Q: What is the target, and where is its site?

A: It is UPF0336 protein CSA58_00145. The site combines a strand, which pairs with a strand of this 86-residue minibinder, with neighbouring helices and loops. All structures and binding effects here are computed, not measured.

Q: The target sequence is: MSVNQGFTGRVYPPDAVYEVGREKIREFAEAVAGAPSHGLNAGGRPDAVVHPVHIDPQAARDLGYPDVIAPPTFAVIIAQRSDARFITDPAAGIDFSRVLHGEQSFTHHRPIVAGDRLVATLHVDSVTVRAGSAMVVTRSEIATDSGEPVCTATSMLVVRGEDEQEASS

The binder, our first parent, starts as: SYREVLREYVEQIRDQFEAAAEEFESLAQVRIGFADDDDDDDDDDDDDATLYIIMAFFIDSDEDLEELLSSEAFQRLLSALFFVPV

What happens with V to A at position 5, Q to K at 16 and I to L at 54?

A: Binder V5 grazes target H54 and I69, Q16 has no steady partner, and I54 rests on target E103. Predicted affinity holds level, so the parent stays. L54 keeps its contact, and K16 hydrogen-bonds to target A33's backbone.

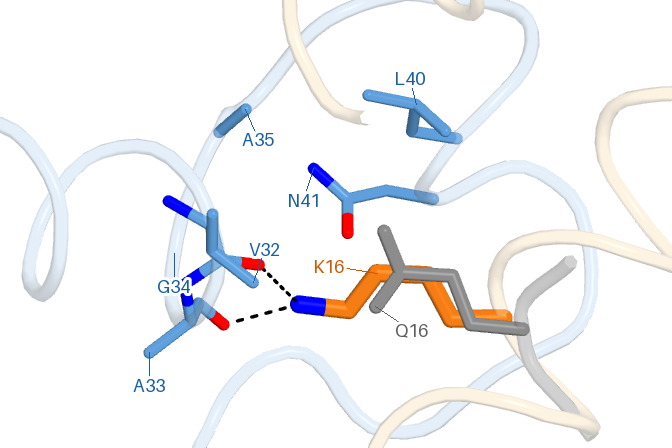
Q to K at position 16, with the old side chain gray, the new orange and target residues, including V32 and A33, blue. The close-ups each come from a single predicted structure, whose polar contacts are dashed; only those that persist from model to model count as bonds in the text.

Q: And I to Y at position 13, T to N at 50 and L to Y at 81?

A: Only T50 has a steady contact, hydrogen-bonding to target T107. Computed binding goes down. The mutant has no reliable placement, and no single mutation can be blamed.

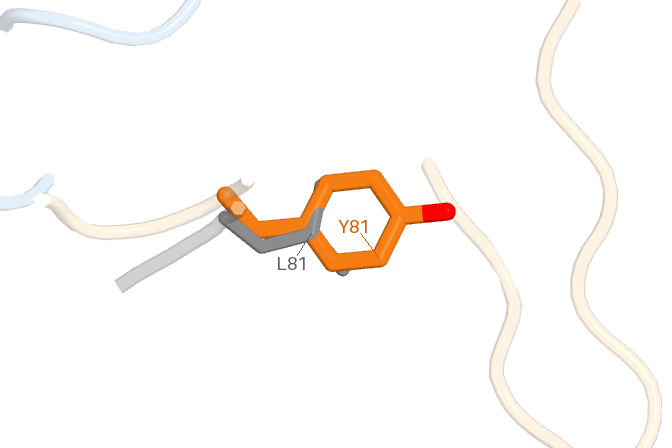
L to Y at position 81, with no target residue close enough to draw.

Q: What about E to M at position 8, I to L at 54 and M to D at 55?

A: E8 brushes target H51, I54 meets target E103, and M55 lies against target G102, pairing backbones. Predicted affinity falls, and the docking becomes uncertain. L54 was tolerated earlier, so a charge at 55 is a plausible but unproven cause.

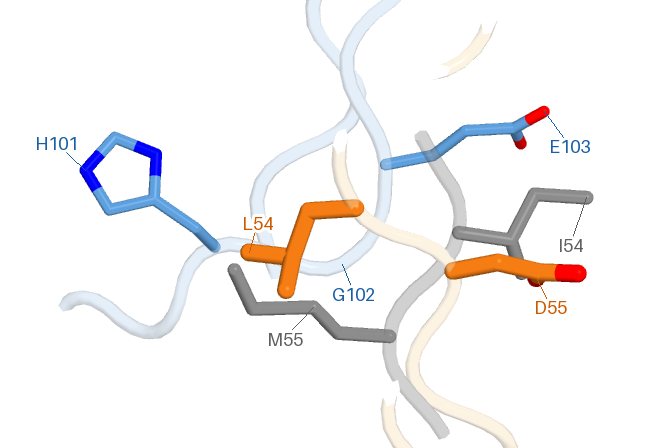
I to L at position 54 and M to D at 55, beside target H101, G102 and E103.

Q: S to A at position 79?

A: S79, in the third helix, just reaches target P36. Computed binding goes up sharply, and this mutant becomes the parent. A79 has no steady contact, while binder F82 gains a backbone hydrogen bond to target Q80. Alanine may stabilize the helix; the contacts hardly explain so large a gain.

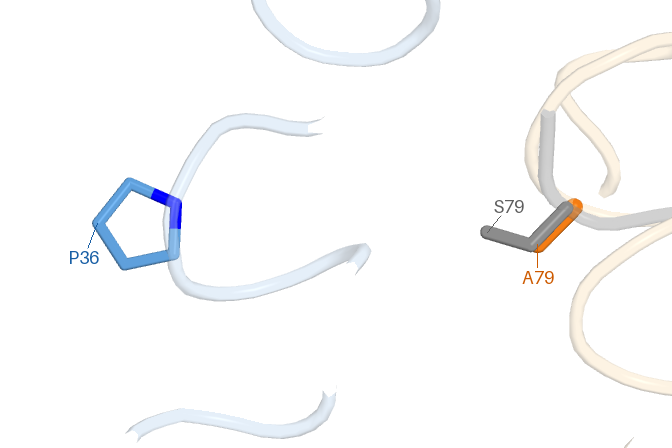
S to A at position 79, near target P36.

Q: F to L at position 57?

A: F57, on the pairing strand, sits against target L100 and H101. The mutant is predicted to bind far more weakly, with no dependable pose. This spot probably needs a broad aromatic ring.

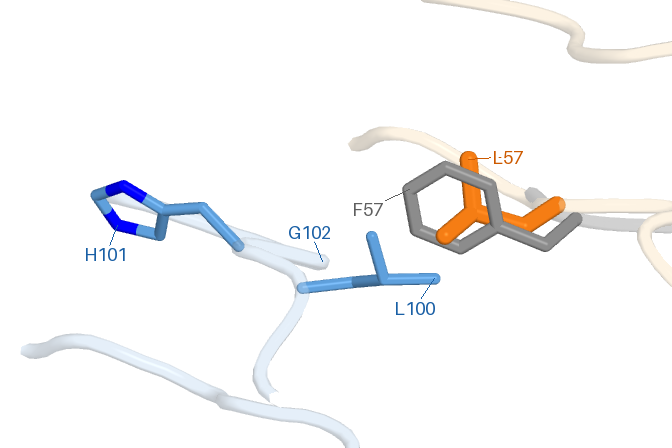
F to L at position 57, beside target L100, H101 and G102.

Q: Q to V at position 16?

A: In this parent, Q16 hydrogen-bonds from the first helix to target V32's backbone. Predicted affinity falls steeply. The new contacts are uncertain, but valine's side chain cannot donate that bond and suits helices poorly, which may explain the loss.

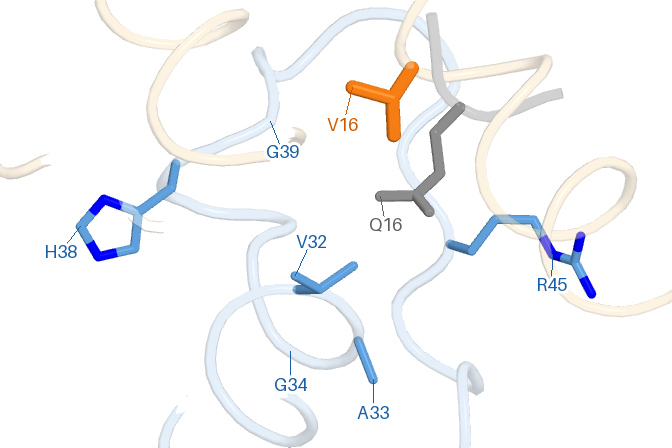
Q to V at position 16, near target V32, A33 and G34.

Q: How about Y to F at position 9 with F to G at 83?

A: Y9 nestles against target V32, P71, P72 and T73, hydrogen-bonding to the last; F83 touches target F28 and I77. Computed binding goes up, and both mutations join the parent. F9 retains target V32, P72 and T73, G83 makes only glancing contacts, and binder L81 gains a backbone hydrogen bond to target T73. Glycine may let its loop resettle, though neither mutation is tested alone.

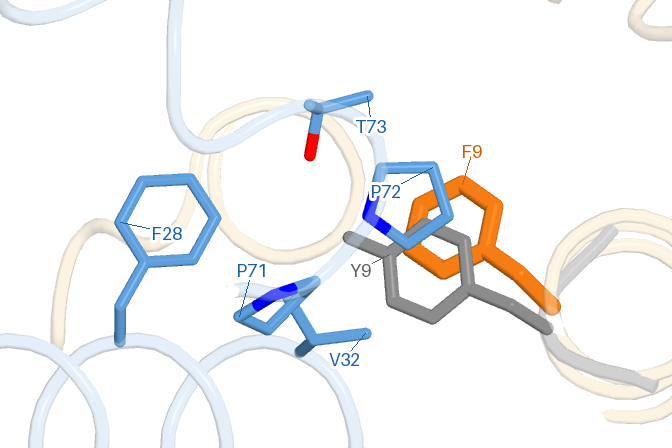
Y to F at position 9, among target V32, P72 and T73.

Q: L to H at position 78?

A: L78 has no lasting target contact. Predicted affinity falls. Histidine finds no partner either, and may support the third helix less well.

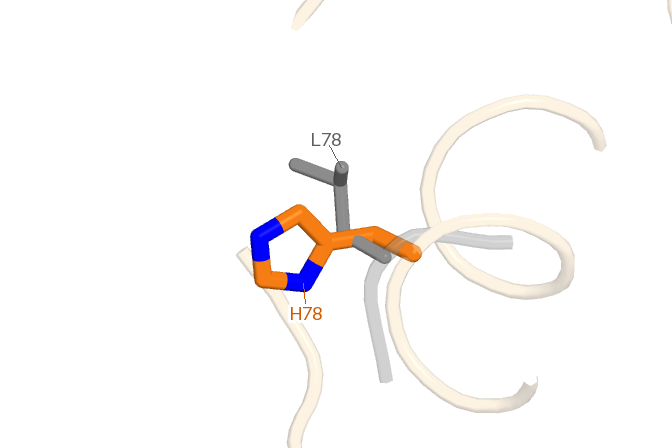
L to H at position 78, with no target residue within drawing range.

Q: T to F at position 50, Y to F at 52 and S to R at 61?

A: T50 hydrogen-bonds to target T107, Y52 skims target Q104 and S105, and S61 grazes target R160. Computed binding is essentially unchanged, so the parent stays. F50 leans on target S105, perhaps offsetting the lost bond; F52 still only skims, and R61 finds nothing steady.

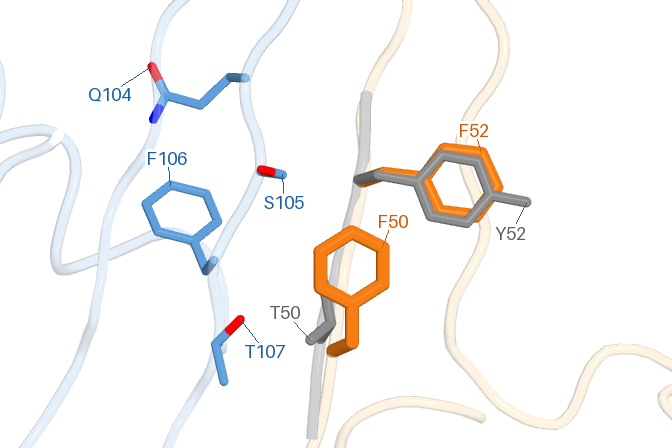
T to F at position 50 and Y to F at 52, along target Q104 through T107.

Q: Y to F at position 2, F to L at 9 and Y to F at 52?

A: Y2 lies against target I69, H108 and P111, F9 against target V32, P72 and T73, and Y52 skims the target strand. Predicted affinity falls a long way. F2 trades target I69 for R110, L9 loses target V32 and T73 while reaching H51, and F52 settles on target S105. Poorer packing of the first helix is the likely cause.

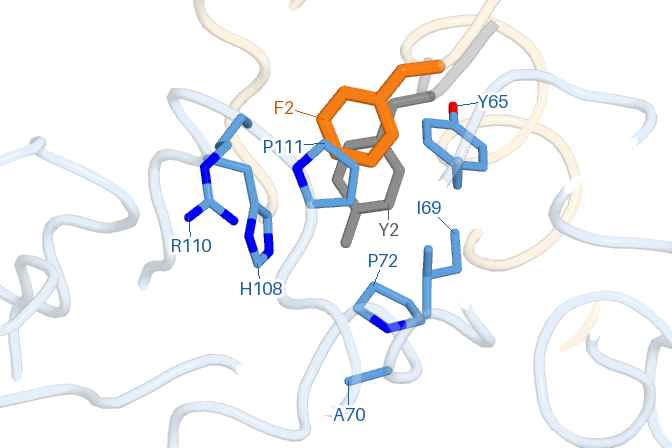
Y to F at position 2, near target I69, H108 and P111.

Q: V to H at position 5 with M to F at 55?

A: V5 lightly touches target H54, Y65 and I69; M55 pairs with target G102. Computed binding barely moves, and the parent is kept. H5 contacts target H51, H54 and P72, hydrogen-bonding to H54, while F55 preserves the pairing. Binder E8 and Q12 lose contacts, possibly cancelling the benefit.

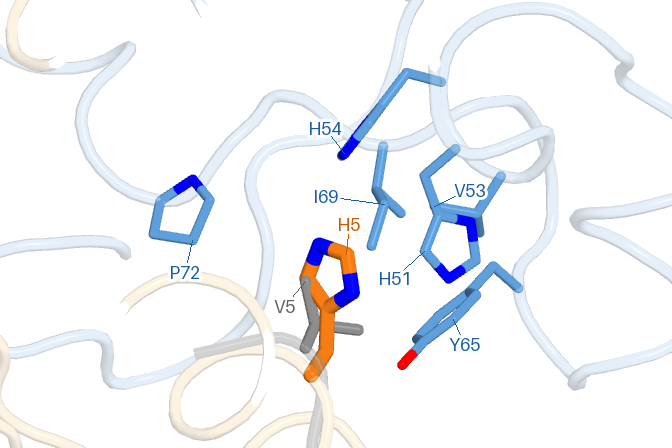
V to H at position 5, near target H51, H54 and P72.

Q: A to I at position 20?

A: A20, in the first helix, makes no steady target contact. The mutant is predicted to bind much more weakly. I20 makes none either, and binder Q16 and V86 lose hydrogen bonds to the target, so the added bulk may disturb the binder's fold.

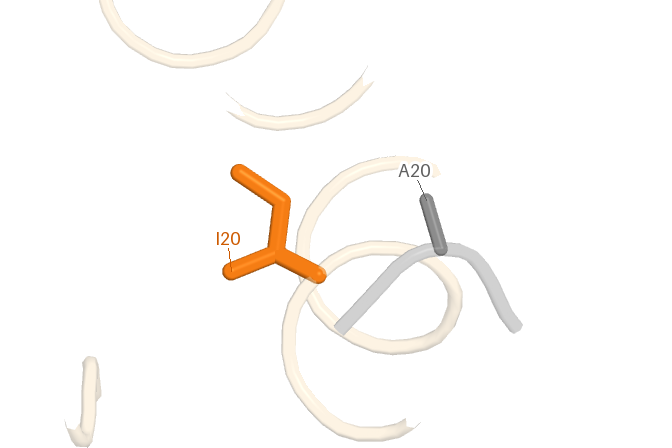
A to I at position 20, with no target residue near enough to show.

Q: Q to I at position 16?

A: Q16 still bonds to target V32's backbone. Computed binding goes down. I16 merely brushes that residue, so the missing hydrogen bond probably matters.

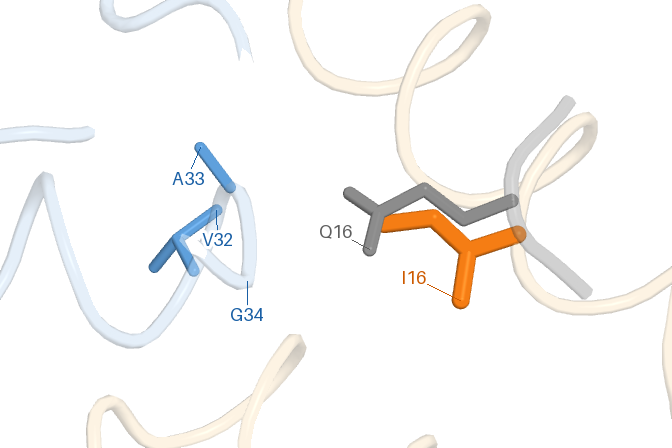
Q to I at position 16, beside target V32, A33 and G34.

Q: V to H at position 5, M to F at 55 and F to Y at 57?

A: V5 grazes the patch around target H54, M55 pairs with target G102, and F57 touches target L100. Predicted affinity rises, making this the parent. H5 again bonds to target H54, F55 and Y57 both reach target H101, and Y57 hydrogen-bonds to its backbone. The first two mutations were neutral together, so tyrosine's hydroxyl likely makes the difference, at least alongside them.

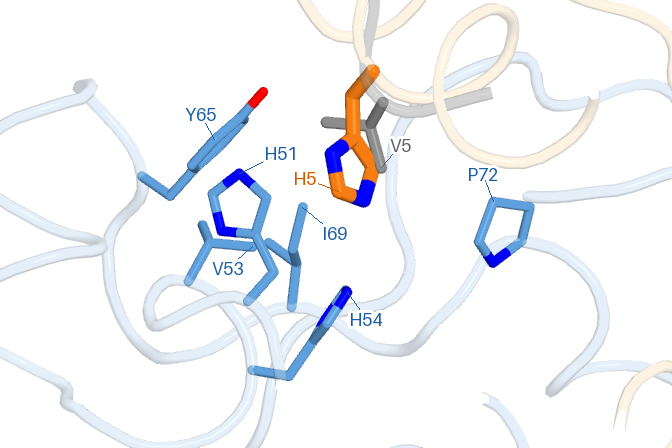
V to H at position 5, facing target H51 and H54.

Q: And Q to I at position 16 in this parent?

A: Q16 has the same bond to target V32. The mutant is predicted to bind more weakly. I16 rests against target P36, but that nonpolar contact apparently cannot replace the hydrogen bond.

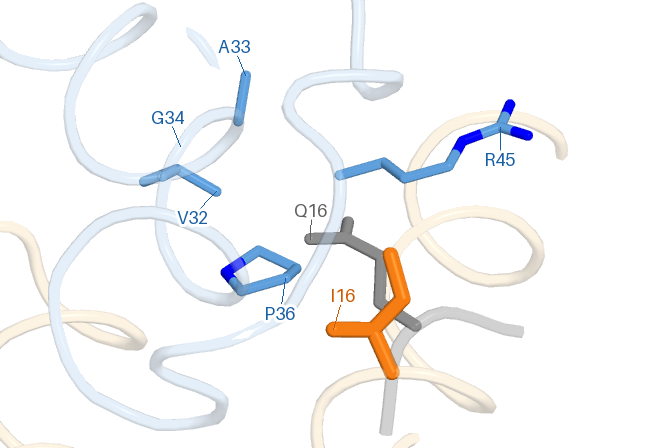
Q to I at position 16, near target V32 and P36.

Q: Which design comes out best?

A: The current parent, with H5, F9, F55, Y57, A79 and G83, is predicted to bind far more tightly than the start, through a confidently modelled interface. Its sequence is: SYREHLREFVEQIRDQFEAAAEEFESLAQVRIGFADDDDDDDDDDDDDATLYIIFAYFIDSDEDLEELLSSEAFQRLLAALFGVPV

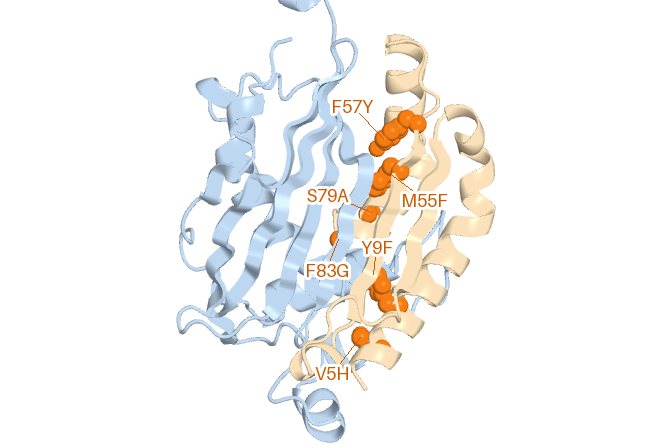
The final complex, with the target pale blue, the binder pale orange and changed side chains as orange spheres.

Q: What does this target want from a binder?

A: The predictions favor a strand whose positions 49, 51, 53 and 55 pair with the backbones of target H108, F106, Q104 and G102, followed by an aromatic at 57, preferably tyrosine. In the first helix, they favor keeping Y2, L6 and an aromatic at 9 against the largely nonpolar patch around target I69, P72 and V32, plus a hydrogen-bond donor at 16. Away from the main contacts, they prefer alanine at 20 and 79 and leucine at 78. They disfavor valine or isoleucine at 16, bulk at 20, leucine at 57 and, less certainly, leucine at 9 or aspartate at 55.